Nanobody mutations at the surface of RsfS

The starting design is a nanobody of 122 residues, modelled with all three binding loops (CDRs) against the ribosomal silencing factor RsfS. All structures and binding outcomes here come from computation, and none has been measured.

Target sequence: MKEDTENLKDFILECLKGKKATQIECMELNVAVPFADYMIFASGRSVKNIRAIAEHVTLQLKHEMNLNANFEGAEGSDWVLIDAGDVVVHLFHPETREQLKLEALWKRRNSDASSGSDG

Starting nanobody: QVQLVESGGGLVQAGGSLRLSCAASGRTYIPYYMGWFRQAPGKERDIVAAISASGRKTYYADSVKGRFTISRDNAKNTVYLQMNSLKPEDTAVYYCNAGDGDPLYINEDNSWGQGTQVTVSS

Numbering runs sequentially along each chain and follows no antibody scheme. RsfS residues are marked "target"; all others belong to the nanobody.

Tyr32, Tyr33, Ser52 and Tyr59 gather around target Phe35. In CDR1, Tyr29 and Ile30 lie against target Trp79, while in CDR2, Ser54 and Arg56 hydrogen-bond to target Asp83. CDR3 reaches from the loop at target Ala32 and Val33 to a helical face bearing target Leu102, Trp106 and Arg109. Each mutant is made from, and compared with, the best design so far, called the baseline.

1. What do Asp102Trp and Tyr105Ser do together? Asp102 hydrogen-bonds to the backbone of target Ala32 and Val33, and Tyr105 touches target Ala113. Prediction: Affinity decreases sharply in the model, which finds no reliable pose. Tryptophan probably cannot replace the small carboxylate's bonds, though losing the tyrosine ring may also matter.

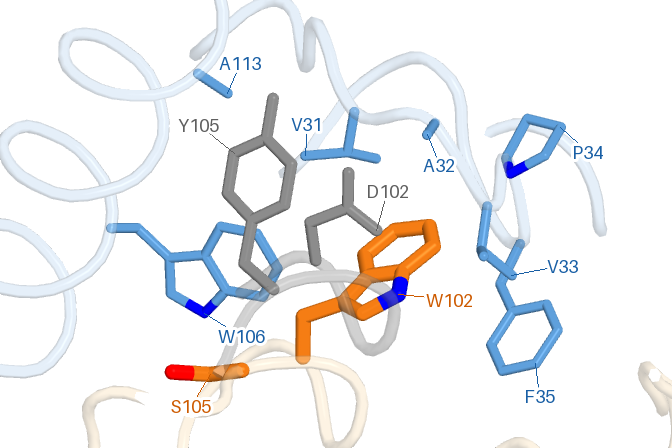
Asp102Trp and Tyr105Ser overlaid on the earlier pose near target Ala32, Val33 and Ala113, with old side chains gray, new ones orange and target residues blue. Each close-up shows one of several predicted models, with close polar atoms joined by dashes; the text goes by what most predictions agree on, which may be fewer bonds.

2. How does Asp100Asn fare? Asp100, in CDR3, rests against target Leu102 and Trp106, and its backbone bonds to target Arg109. Prediction: The mutant is superior by the score and becomes the baseline. Asn100 meets target Trp79 and Leu102, and its backbone bond moves to target Trp106. Ala50 gains contact with target Phe35, while Asn107 loses a bond to target Arg109. An amide is likely easier than a charge to bury among these nonpolar side chains.

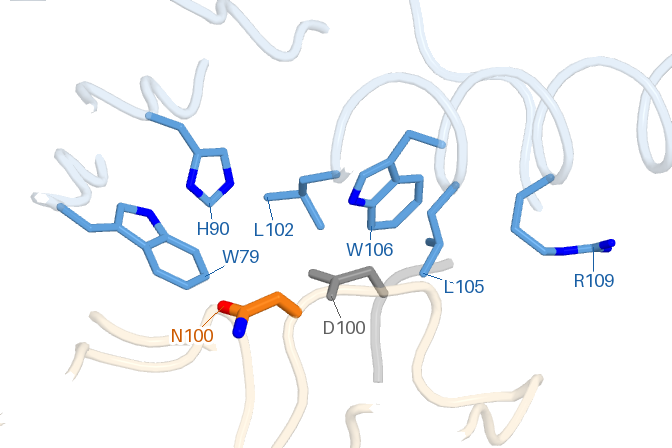
Asp100Asn among target Trp79, Leu102, Trp106 and Arg109.

3. What follows from Ser54Val with Asn100Trp? Ser54 hydrogen-bonds to target Asp83, and Asn100 sits against target Trp79 and Leu102. Prediction: Computed affinity decreases greatly, and the nanobody's placement becomes uncertain. Valine lacks the bonding hydroxyl and tryptophan may overfill its site; either could be responsible.

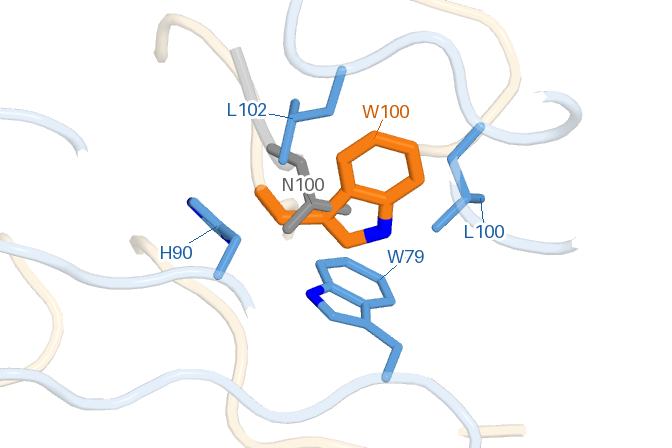
Asn100Trp beside target Trp79, His90 and Leu102.

4. How do Tyr32His and Arg56Lys compare with the baseline? Tyr32 nestles among target Phe35, Met39, Leu81, Val88 and Trp106, while Arg56 bonds to the backbone of target Asn68 and Asp83. Prediction: This pair is far inferior by the score, with no dependable pose. Histidine may be too small and polar for that hydrophobic patch, and lysine bridges separate acceptors less readily than arginine.

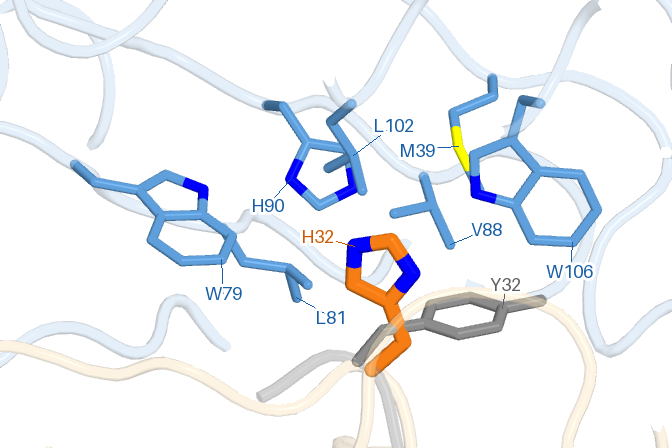
Tyr32His with target Met39, Leu81, Val88 and Trp106.

5. What happens with Arg27His and Asp102Trp? Arg27 only grazes target Ala74, whereas Asp102 now lies against target Trp106 and forms a salt bridge with target Arg109. Prediction: Expected affinity decreases steeply, and no convincing complex emerges. Asp102Trp is shared with mutant 1, which casts suspicion on trading this charge for bulk, although neither mutant tests it alone.

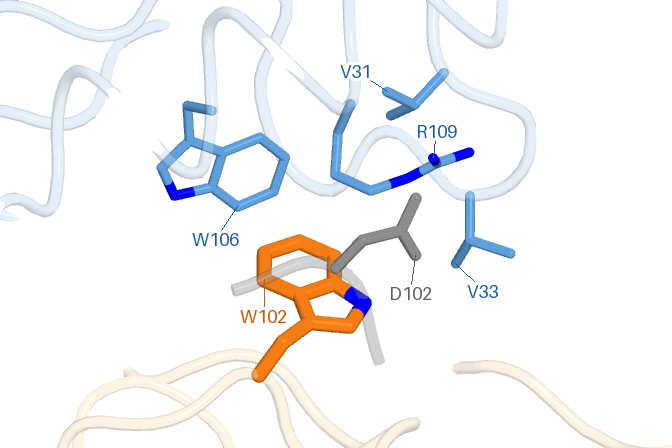
Asp102Trp overlaid on the earlier pose, near target Val31, Trp106 and Arg109.

6. What is the effect of Tyr33Lys plus Tyr59Phe? Both tyrosines touch target Phe35, and Tyr59 also meets target Val33. Prediction: The mutant is much inferior by the score and cannot be placed with confidence. Phenylalanine keeps a ring, so the likelier cause is the charged lysine beside target Phe35, but the two effects are not separated.

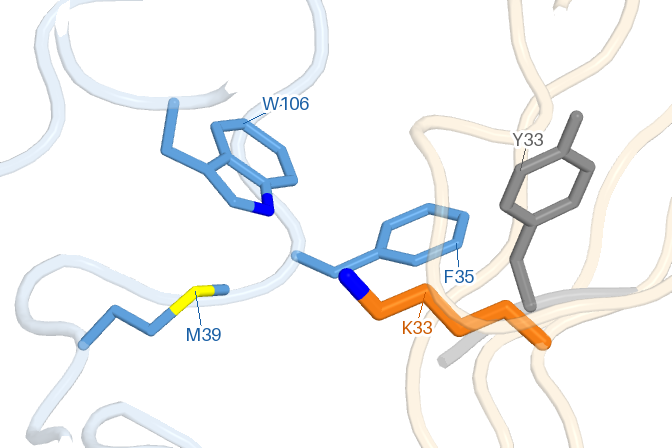
Tyr33Lys overlaid on the earlier pose, near target Phe35, Met39 and Trp106.

7. How does the design respond to Tyr32Pro and Ala50Val? Tyr32 occupies the hydrophobic patch around target Met39, and both residues touch target Phe35. Prediction: A large decrease in modelled affinity follows, leaving the pose unresolved. Proline removes the aromatic ring and constrains the loop, while valine may crowd target Phe35.

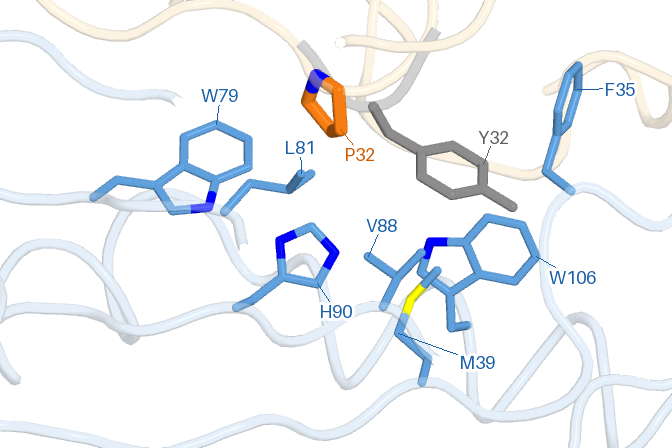
Tyr32Pro facing target Phe35, Met39, Leu81 and Trp106.

8. What comes of Ile30Asp with Ser54Asn? In this baseline Ile30 contacts target Glu72, and Ser54 bonds to target Asp83. Prediction: Computed affinity decreases markedly, without a trustworthy pose. Aspartate could be repelled by target Glu72, and the longer asparagine may not reproduce serine's bonding geometry.

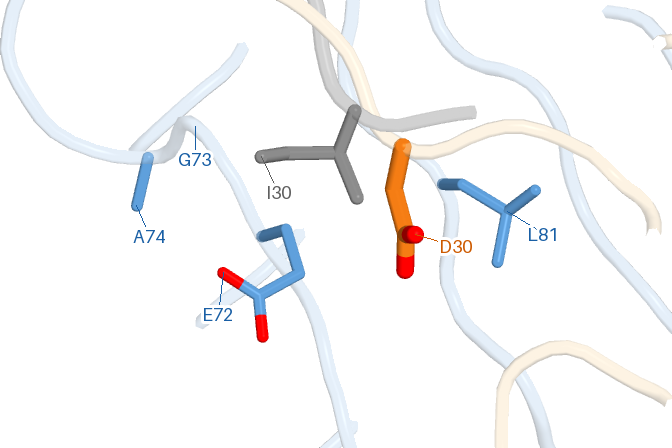
Ile30Asp near target Glu72, Gly73 and Leu81.

9. Where do Arg56Lys and Asn100Thr leave the design? Arg56 spans the backbone of target Asn68 and Asp83, and Asn100 touches target Trp79 and Leu102. Prediction: The mutant is inferior by the score. Thr100 preserves the asparagine's contacts, but Lys56 keeps only the bond to target Asn68. The broken bridge is a plausible cause, though a cost from threonine cannot be excluded.

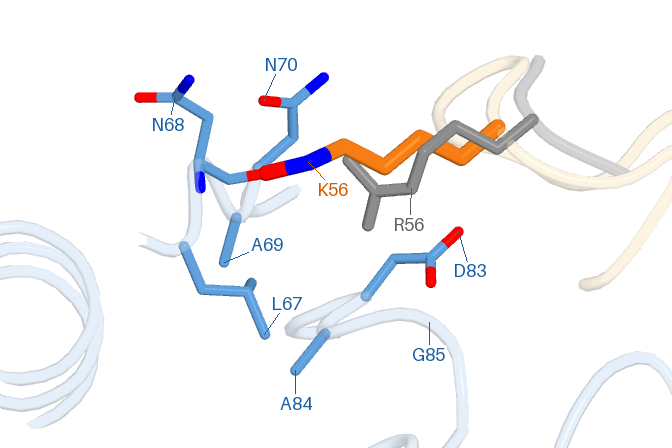
Arg56Lys alongside target Asn68, Asn70 and Asp83.

10. What do Gly101Trp and Asp109Phe bring? Gly101 makes only glancing contact with target Leu105 and Trp106, and Asp109 has no consistent partner on RsfS. Prediction: Modelled affinity decreases. Trp101 reaches target Trp79, Leu102 and Trp106, and Phe109 reaches target Leu100. However, Tyr32 leaves target Trp106, and Lys57 loses its bond to the backbone of target Phe35. The large rings seem to gain their contacts at the expense of existing ones.

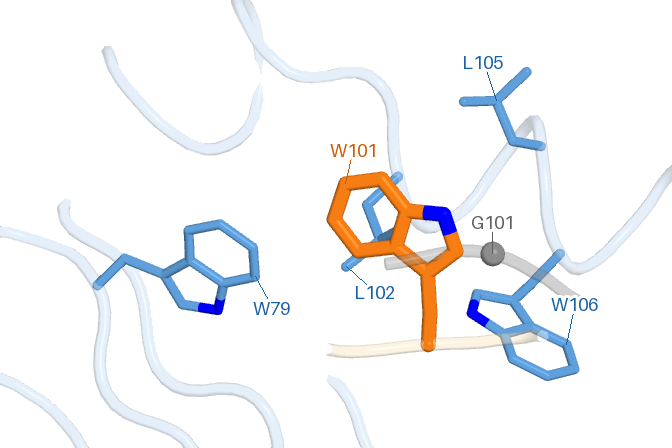
Gly101Trp among target Trp79, Leu102, Leu105 and Trp106.

11. How does Tyr29Trp compare? Tyr29 leans on target Trp79. Prediction: Expected affinity is essentially unchanged, and the baseline stays. Trp29 merely brushes target Gly73, while Asn107 and the backbone of Asn100 gain bonds to target Arg109. Either the original ring contact matters little or these gains offset its loss.

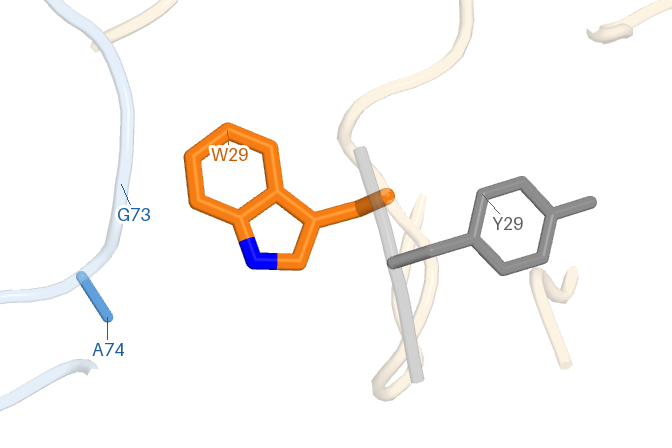
Tyr29Trp near target Gly73 and Ala74, with the earlier nanobody overlaid on the new pose.

12. What results from Tyr29Phe with Gly101Val? Tyr29 touches target Trp79, and Gly101 scarcely reaches target Leu105 and Trp106. Prediction: Computed affinity increases, and both mutations enter the baseline. Phe29 makes no lasting contact, but Val101 fits against target Leu105, Trp106 and Arg109, and Tyr105 now meets target Leu105. The contacts suggest that a compact hydrophobic group fills a gap along the helix, although this pair does not isolate it.

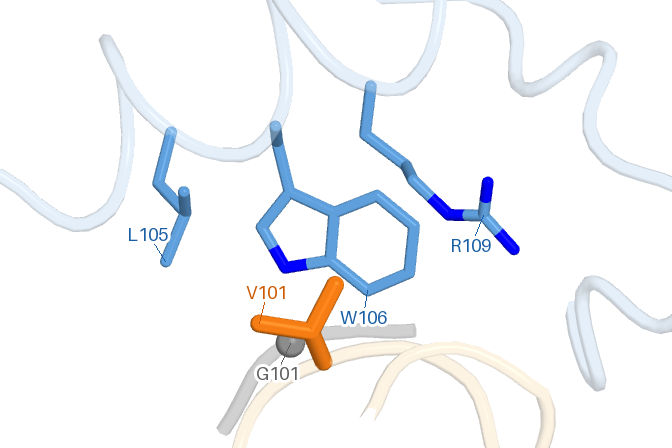
Gly101Val beside target Leu105, Trp106 and Arg109.

13. How do Ser54Asp and Asp102Glu fare? Ser54 bonds to target Asp83, while Asp102 touches target Val31 and Trp106 and pairs with target Arg109. Prediction: By the score the mutant is far inferior, and its binding mode is uncertain. Asp54 would put like charges together at target Asp83, and glutamate may be too long for the site at 102.

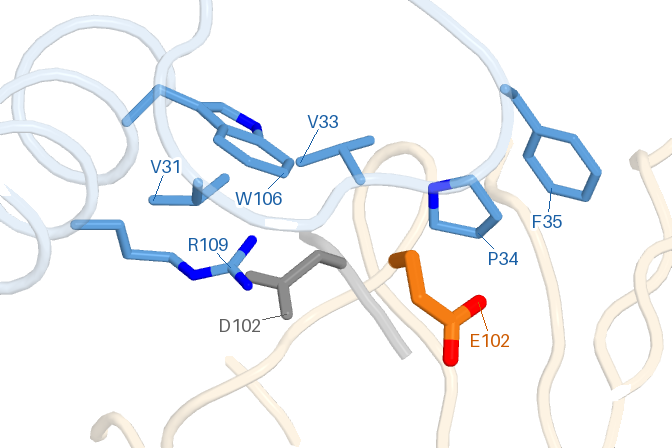
Asp102Glu with target Val31, Phe35, Trp106 and Arg109.

14. What changes with Ile30Val and Asn107Asp? Ile30 now contacts target Glu72, Gly73, Trp79, Val80 and Leu81, and Asn107 skims target Leu105. Prediction: Affinity is expected to decrease. Asp107 gains a salt bridge to target Arg108, but Val30 retains only target Glu72, and Tyr32 loses target Phe35 and Met39. The new ion pair apparently does not repay the lost CDR1 packing.

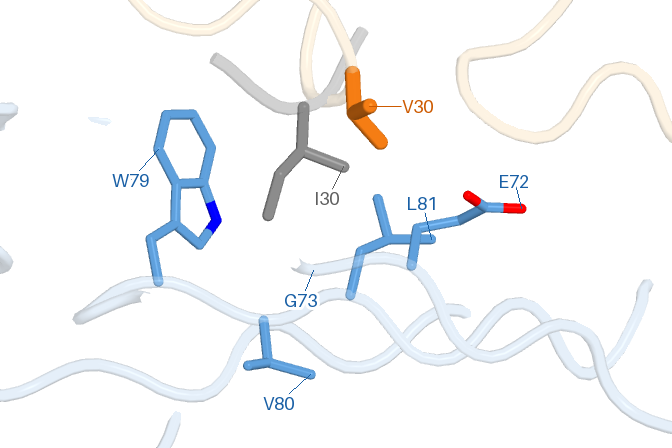
Ile30Val near target Glu72, Trp79 and Leu81.

15. What does Val101Thr do alone? Val101 lies against target Leu105, Trp106 and Arg109. Prediction: Modelled affinity decreases. Thr101 no longer touches target Arg109, and Tyr105 parts from target Leu105. Threonine has nearly valine's shape, with a hydroxyl replacing a methyl, so the site appears to prefer a nonpolar surface.

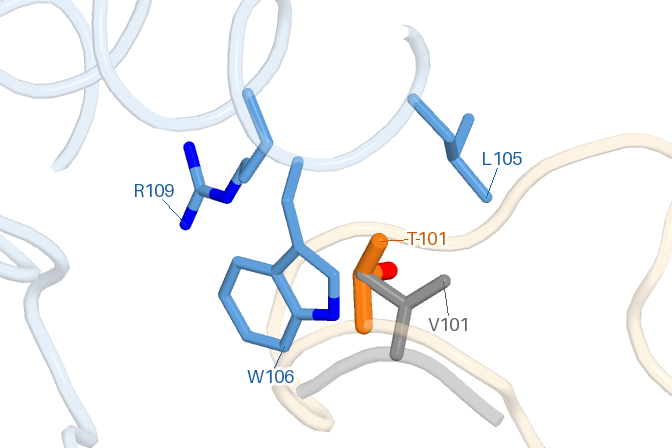
Val101Thr facing target Leu105, Trp106 and Arg109.

16. What is the outcome of Asn100Leu with Tyr105Trp? Asn100 now touches target Leu102, and Tyr105 rests on target Leu105 and Arg109. Prediction: Computed affinity increases greatly, making this mutant the baseline. Leu100 contacts target Trp79, Leu102 and Leu105. Trp105 spreads over target Leu105, Arg108, Arg109 and Asp112, hydrogen-bonding to the last. Elsewhere, Tyr33 gains target Trp106 and Arg56 bonds to target Asn70, while Ile30 releases target Glu72 and Gly73. Leucine plausibly suits the nonpolar site and the broad indole covers more helix, but their shares of the gain are unknown.

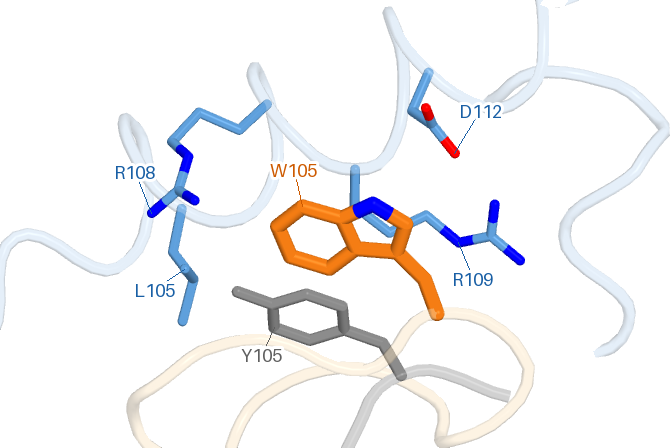
Tyr105Trp alongside target Leu105, Arg108, Arg109 and Asp112.

17. How do Lys57Gly and Val101Ile affect the design? Lys57 touches target Phe35, bonds to the backbone of target Gly85 and pairs with target Asp86; Val101 meets target Leu105, Trp106 and Arg109. Prediction: The pair is inferior by the score. Gly57 hardly reaches target Phe35. Ile101 keeps valine's partners, but Leu100 loses target Leu102. Removing lysine's interactions is the likelier cost, though isoleucine may also nudge its neighbour.

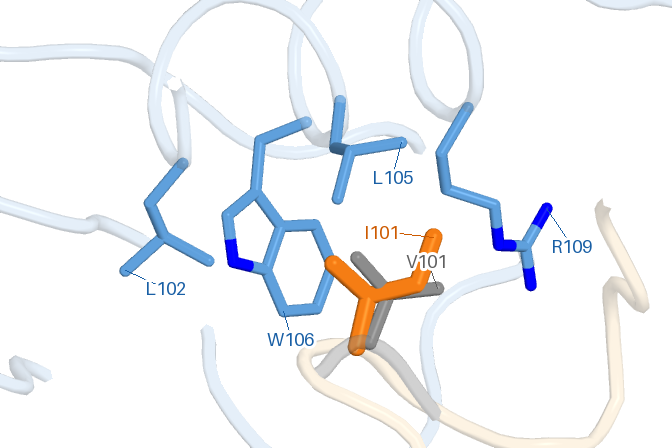
Val101Ile among target Leu102, Leu105, Trp106 and Arg109.

18. What happens with Ala50Tyr? Ala50, in CDR2, sits against target Phe35. Prediction: Expected affinity decreases sharply. Tyr50 still touches target Phe35, but Lys57 loses its salt bridge to target Asp86, Arg56 leaves target Gly85, and Tyr59 leaves target Pro34. The ring probably needs more room than is available and displaces the rest of CDR2.

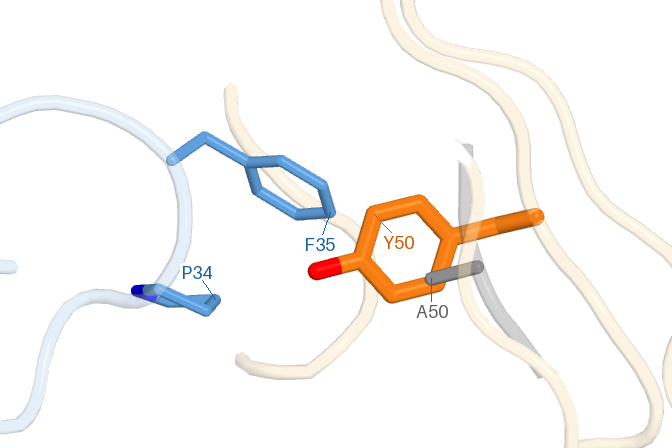
Ala50Tyr beside target Pro34 and Phe35.

The best design overall is mutant 16, which differs from the start by Tyr29Phe, Asp100Leu (by way of asparagine), Gly101Val and Tyr105Trp. It is far superior to the start by the score, and its interface is modelled with confidence.

Final nanobody: QVQLVESGGGLVQAGGSLRLSCAASGRTFIPYYMGWFRQAPGKERDIVAAISASGRKTYYADSVKGRFTISRDNAKNTVYLQMNSLKPEDTAVYYCNAGLVDPLWINEDNSWGQGTQVTVSS

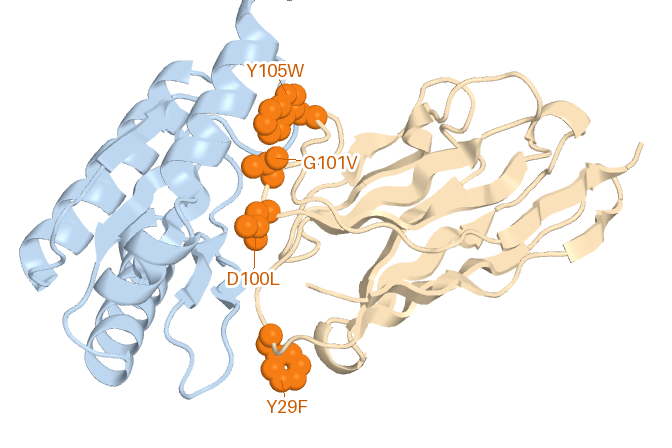
The whole final complex, with the target pale blue, the nanobody pale orange and side chains that differ from the start as orange spheres.

On the helical face of RsfS, the predictions favor hydrophobic CDR3 side chains sized to their sites: leucine at 100 against target Trp79 and Leu102, valine at 101 against target Leu105 and Trp106, and tryptophan at 105 reaching target Asp112. Acidic residues complement this packing, with Asp102 pairing with target Arg109 and Glu108 with target Arg108.

Around target Phe35, they favor aromatic residues at 33 and 59 and a small one at 50, with Ser52 also in contact. The acidic stretch at target Asp83 and Asp86 is met by hydrogen-bond donors and positive charges from Ser54, Arg56 and Lys57, while Ile30 covers target Trp79. Tyr32 is not among the final design's main contacts, yet both mutants that replace it are far inferior by the score.

The predictions disfavor bulk at 50, a polar group at 101 and a negative charge at 100, each supported by a single mutation. Paired mutations add less certain warnings against acids at 30 or 54, larger residues at 102, tryptophan at 100 or 101, and replacing Arg56 or Lys57.